Biochemist: Which surface does the binder cover on this target, a DUF6314 domain-containing protein from Capsulimonas? These are the sequences.

Target: MKGIPTTENSNRLLARLRRVRQLAFTASSNSDAGWNAKGEGVVAIDETSPEQIVFRETGHWIAPNGKRFRFHNVYRWTRLSEEVVRLEHLRMGVTRPVLLFDLTPSGEACWVSVTGHQCKQDCYTAELWVEESGVQLEWIVEGPERRDVIGYVYE

Starting 88-residue minibinder: DDDDDYLASPGFWFFFDDFVIFLYVGKNDDETTFVIQLKDPDALDEAIDDAYELYAAQFNIDIDDISKYVNIELEQIGDNVYVLRIYR

Computed backbone of the complex, before any changes:
Amino acid sequence: MKGIPTTENSNRLLARLRRVRQLAFTASSNSDAGWNAKGEGVVAIDETSPEQIVFRETGHWIAPNGKRFRFHNVYRWTRLSEEVVRLEHLRMGVTRPVLLFDLTPSGEACWVSVTGHQCKQDCYTAELWVEESGVQLEWIVEGPERRDVIGYVYE
Amino acid sequence: DDDDDYLASPGFWFFFDDFVIFLYVGKNDDETTFVIQLKDPDALDEAIDDAYELYAAQFNIDIDDISKYVNIELEQIGDNVYVLRIYR
């Protein structure tokens, strides 16, 4: 029987992320009072080490009335172990990262947040799917009366 | 405290020359929360105006009439860091 897929899984995720050049996203809610948006942009990759890459994202966020707003995000992906990849936002700069999710494998091509983050009545979770053309990342906010989904397609 | 969790929560960041606006994506009970981080301390009014543009575009509100439809609360939570809450 051949080897250990777990180390290759986290390395394979980072290898796929390194090839990303563009993004599209949707934000949607099952509530009429919820936020809805879509957008698109480009991703510039900064490889800081074999275990860490930075996504520098720029693009446009498109409101329901069609107005476009420029956005810029900086996300950092870090391989913490064979089975854990950390996603952070560098909103406060590289010395004050904001932890978003630690992701762990759940099946062959799926990663899920390690635990849900409970804030008051809302639970924040993430799911990530690795595909041949890229990566899909869903961020889910689930409360008593609504569910909001932010979906990224990285290609 | 728990009210500071929006600094660590997922959401959307909007980059401008003199400030960053973070739209907190969370509970959706007619309250929208923006976190504003200024690069230029004098740019607060401009940042608030841009947050109003984001809100008005989402909810199809004429920005000249925004005070008819919403209430606002502004709180400073750090050096050059503000929370702007907009609710109906």

Structural biologist: It covers a stretch of strands rich in aromatic residues, including the target's F25, W61, F69 and W139, and loops bearing W35, R91 and R146. The binder meets these with its first three strands, nearby loops and its first helix. All structures and outcomes here come from computer prediction, not measurement.

Biochemist: What does the first step, S9P+Q58N, do?

Structural biologist: It scores above the starting design and becomes the baseline. In the binder's helix, N58 keeps the glutamine's packing against target W35 and P64 and its hydrogen bond to the N36 backbone, and adds one to the G34 backbone. The shorter amide may fit that loop better. Binder loop position 9 only trades a glancing contact with target L100 for one with C119, but neither edit is tested alone.

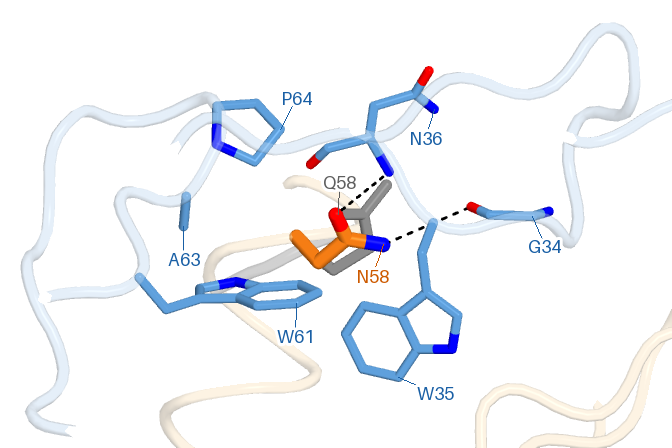
Q58N beside target G34, W35, N36 and P64, with the old side chain gray, the new one orange and target residues blue. In every panel, a dashed line is a polar contact in that particular model; only those that persist from model to model count as bonds in the text.

Biochemist: And F22V+L54D?

Structural biologist: Predicted binding is far worse, and the binder has no reliable placement. In the baseline, its second-strand F22 rests against target R91, and its helix residue L54 against W35, W61 and F69. Burying aspartate among those rings would probably be costly, though losing the phenylalanine may also matter.

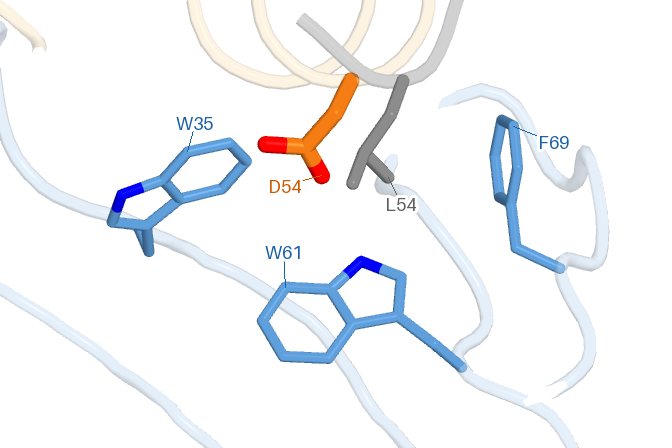
L54D near target W35, W61 and F69, with the variant laid onto the baseline pose.

Biochemist: How does Y6A+F15E fare?

Structural biologist: It scores far above the baseline, so both edits carry forward. The binder shifts. Its first-strand F15 pairs backbones with target H72, whereas E15 pairs with R70 and hydrogen-bonds to H72. Binder loop residue Y6 has no lasting contact, but A6 pairs backbones with target L99. Glutamate plausibly suits these polar neighbours and lets the strand settle differently, though the credit cannot be divided.

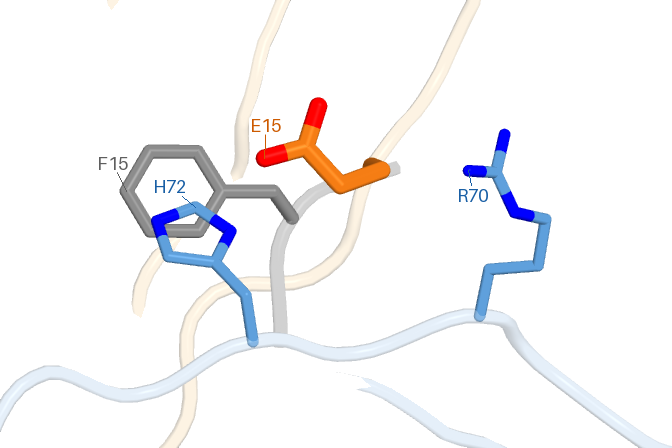
F15E with target R70 and H72, the old binder laid onto the new pose.

Biochemist: What about L54W+A57S+N58I, all in the helix?

Structural biologist: That scores far below the baseline, with no dependable pose. Binder L54 and A57 normally lie against target F69, where tryptophan may be too bulky and serine too polar. Isoleucine also cannot make N58's side-chain hydrogen bonds to the target's G34 and N36 backbone. Any of these could contribute.

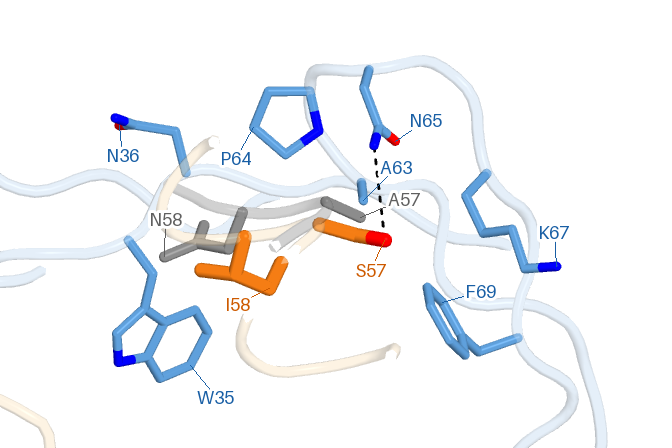
N58I and A57S near target W35, N36, P64 and F69.

Biochemist: Where does L7N+F22Y land?

Structural biologist: About level with the baseline, which stays. In the binder's opening loop, N7 still touches target H117 but loses the leucine's backbone hydrogen bond there and its packing on L99. Binder Y22 keeps target R91 while letting go of H89. A similar ring seems sufficient beside that arginine.

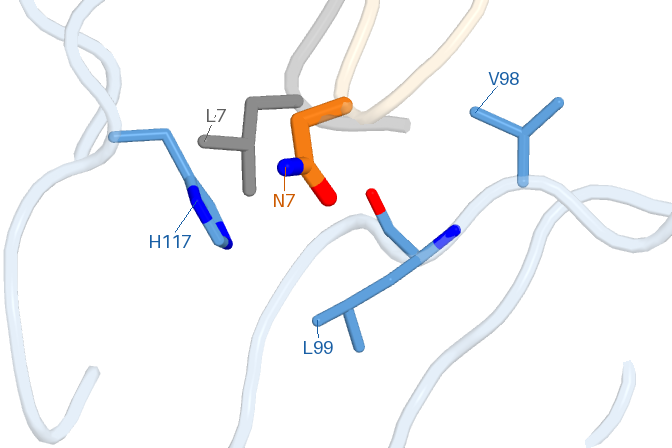
L7N beside target V98, L99 and H117.

Biochemist: And A8R+P9G+L54E?

Structural biologist: It is predicted to bind far worse, and no clear pose emerges. Binder A8 skims target R91 and its neighbours, so arginine could bring crowding and repulsion. Glycine removes binder P9's stiffness and its packing against target Y124 and W139. Glutamate at 54 again offers a charge to target F69.

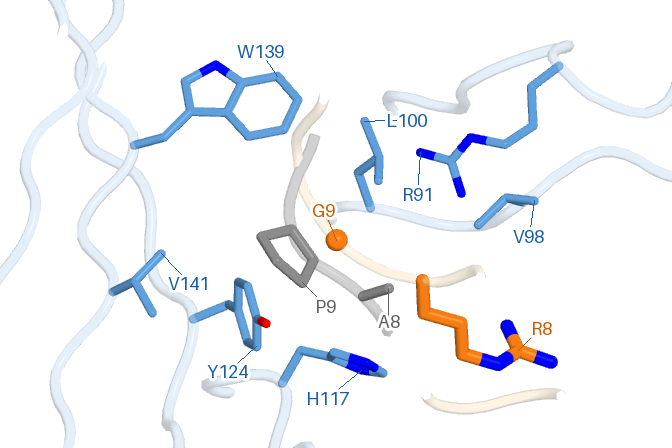
P9G and A8R near target R91, L100, Y124 and W139.

Biochemist: What comes of K27E+D29P?

Structural biologist: It scores below the baseline. Both binder loop residues normally hydrogen-bond through the backbone to target R146. E27 merely brushes that arginine, and P29 moves against target A33. Binder G26 picks up a bond to R146, apparently without compensating. Proline may distort the loop.

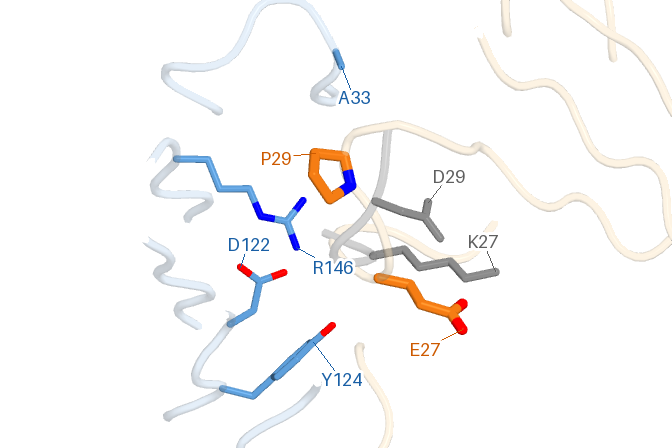
D29P and K27E near target A33 and R146.

Biochemist: Next, L23I+F59N?

Structural biologist: Predicted binding is essentially unchanged, and the baseline stands. On the binder's second strand, isoleucine packs against target W35 and W61 just as leucine does. In the helix, N59 gives up the phenylalanine's contacts with target A33, G34 and W35 and only grazes D32. That ring seems dispensable here.

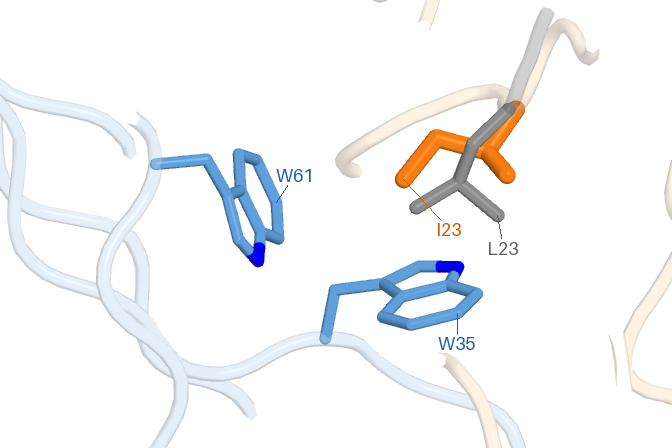
L23I against target W35 and W61.

Biochemist: How about A8K+Y55K?

Structural biologist: The pair scores far below the baseline. Binder K8, like the alanine, only skims the target near R91, and helix position 55 loses its faint contact with target W35. Those small changes explain little, although binder F14 also leaves target F71 and L23 leaves W61. A positive charge near R91 may be unwelcome, which would fit A8R too.

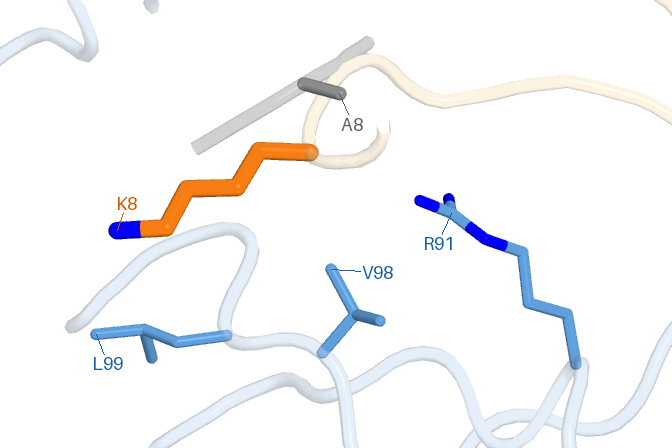
A8K near target R91, V98 and L99.

Biochemist: What happens with L7N+N28T+L54I?

Structural biologist: It scores about the same, so nothing carries forward. Binder loop residue N28 scarcely reaches target D122 and R146, whereas T28 hydrogen-bonds to both and packs against V141 and G143. Binder I54 keeps target F69 and adds W35, suggesting that a similar hydrophobic side chain fits. However, N7 loses its hold on target H117, and binder F34 leaves W35. Gains and losses may cancel.

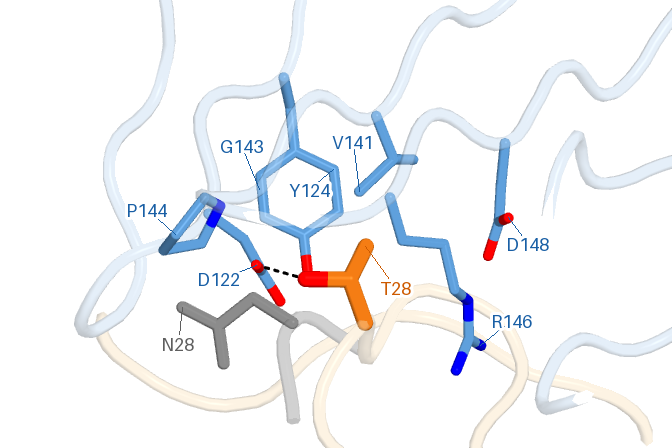
N28T among target D122, V141, G143 and R146.

Biochemist: And Y24F+D30E?

Structural biologist: It ties with the baseline, more or less, and is not kept. The binder's second-strand ring at 24 lies against target R91 with or without its hydroxyl, which therefore seems unnecessary. Binder loop position 30 goes from grazing target A33 and R146 to no lasting contact.

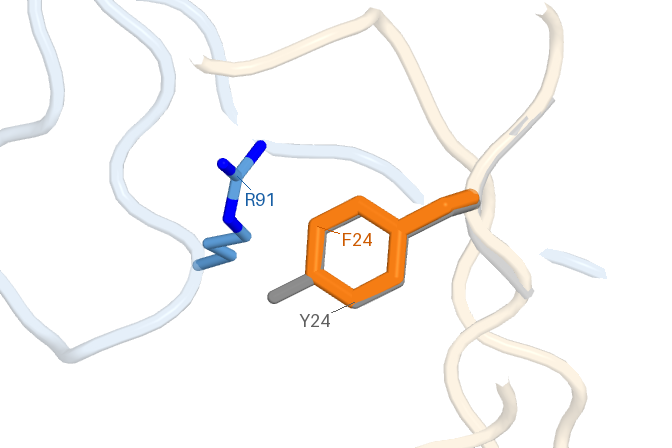
Y24F beside target R91.

Biochemist: What does L23Y+D29E do?

Structural biologist: This variant is predicted to bind worse. Binder Y23 still contacts target W35 and W61, but E29 loses the backbone hydrogen bond to R146 and approaches the like-charged target E145. Binder N58 also trades its bonds to the target's G34 and N36 for one to W61. Repulsion could be responsible, or the larger ring could be displacing the helix.

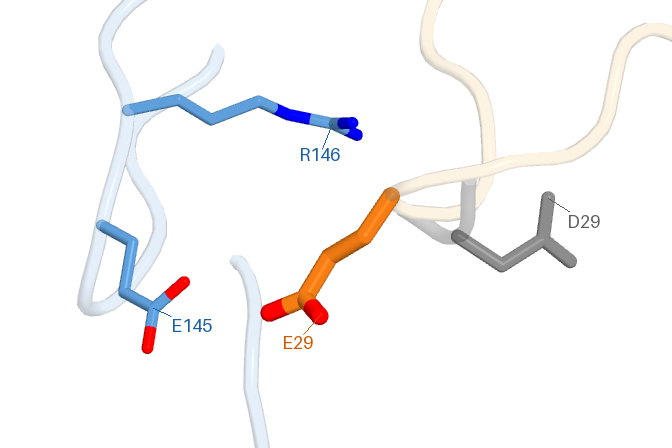
D29E near target E145 and R146, the old binder laid onto the new pose.

Biochemist: How does P10M+F16I+F22W compare?

Structural biologist: It scores far below the baseline, and the local contacts hardly say why. Binder M10 keeps the proline's partners, target W139 and I150, W22 keeps H89 and R91, and I16 loses only a slight touch on F69. However, backbone bonds from binder G11 to target N73 and from E15 to R70 disappear. Perhaps losing proline's rigidity, or adding tryptophan's bulk, unsettles the first strand.

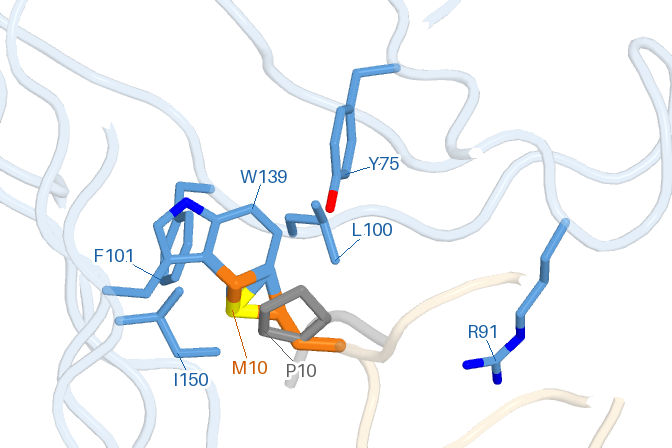
P10M near target W139 and I150.

Biochemist: And D1N+L7F+L54D?

Structural biologist: Predicted binding is far worse, with no trustworthy pose. Binder D1 has no regular contact to lose, while F7 puts a larger side chain where leucine meets target L99 and H117. I suspect the aspartate facing target F69, since every variant with an acid at 54 loses its pose, though always alongside other edits.

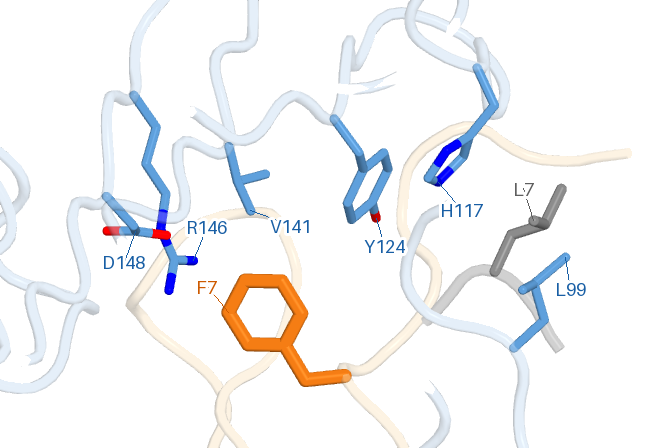
L7F near target L99 and H117, with the variant laid onto the baseline pose.

Biochemist: What about F12L+F22D+L54I?

Structural biologist: It falls far below the baseline in score. Binder F12, on the first strand, sits against target F25, W61 and F71, and leucine no longer reaches F71. Binder D22 swaps ring packing for a salt bridge to target R91, and the strand's backbone bonds to N73 and R70 are lost. Binder I54 keeps target F69 and appeared in a neutral step, so the missing rings are likelier causes.

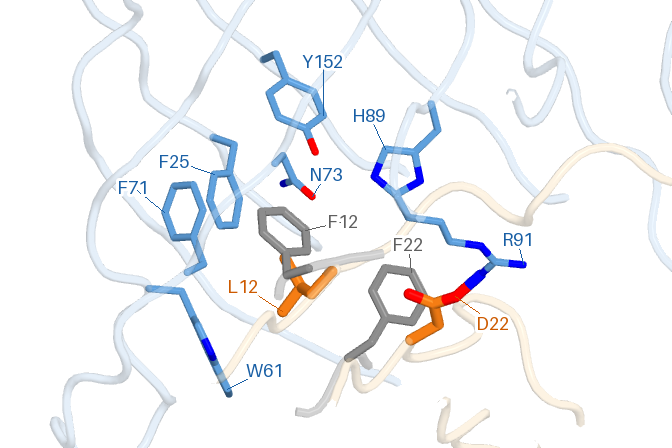
F12L and F22D near target F25, W61, F71, H89 and R91.

Biochemist: And F12Q+D30S+A57L?

Structural biologist: It is predicted to bind far worse, and its placement is uncertain. Glutamine at binder position 12 offers a polar amide to the target's F25, W61 and F71, and leucine may overfill the space between binder A57 and target F69. Binder D30 has little contact to lose.

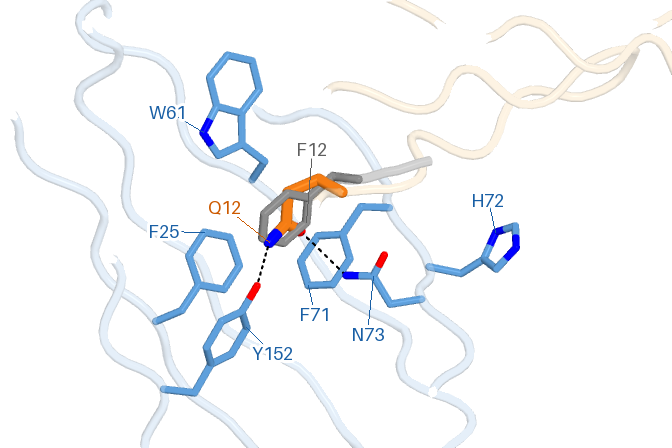
F12Q near target F25, W61 and F71.

Biochemist: What does T32S+N60M+V81E give?

Structural biologist: It scores above the baseline and replaces it. On the binder's third strand, S32 preserves the threonine's hydrogen bond and packing with target W35. Just past the helix, N60 has no lasting contact, but M60 lies against target P64 and N65. Binder E81, on the fifth strand, newly grazes target M92. Methionine's added packing is a plausible cause, though it is not isolated.

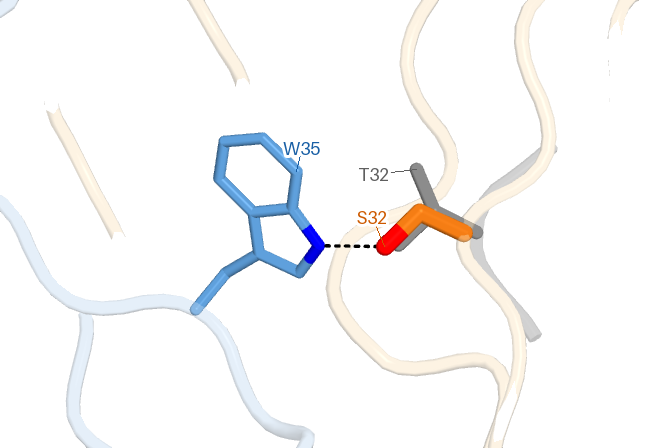
T32S beside target W35.

Biochemist: Which design comes out best overall?

Structural biologist: That one, carrying Y6A+S9P+F15E+T32S+Q58N+N60M+V81E. It scores far above the start, with a confidently predicted interface.

Final sequence: DDDDDALAPPGFWFEFDDFVIFLYVGKNDDESTFVIQLKDPDALDEAIDDAYELYAANFMIDIDDISKYVNIELEQIGDNEYVLRIYR

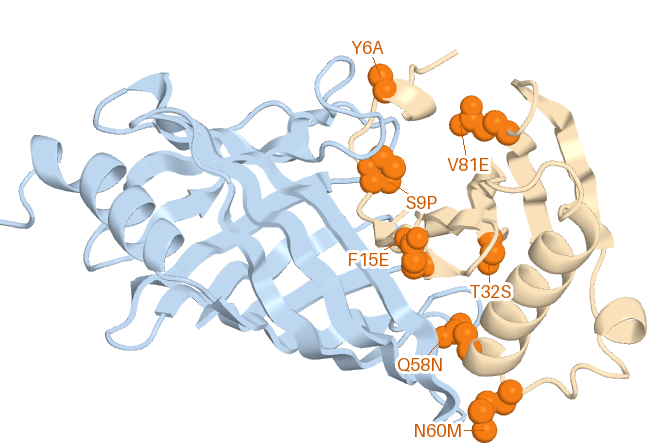
The final complex, with the target pale blue, the binder pale orange and side chains that differ from the start as orange spheres.

Biochemist: So what does this target want from a binder?

Structural biologist: The predictions favor hydrophobic cover for its aromatic surface. That means binder phenylalanines at 12 and 14 against target W61 and F71, leucine or isoleucine at 23 and 54 against W35, W61 and F69, and alanine at 57 beside F69. Phenylalanine or tyrosine suits binder position 22 by target R91, and proline at 10 lies against W139.

Around that, they favor backbone bonds from the binder's first strand to target R70, H72 and N73, with glutamate at 15, and from its 27–29 loop to target R146. Asparagine at binder position 58 bonds to the backbone flanking target W35, while methionine at 60 covers P64.

Since the edits come in groups, the warnings are inferences. In the binder, the predictions argue against acids or tryptophan at 54, positive charges at 8, losing the ring at 12 or 22, and replacing P10, D29 or A57.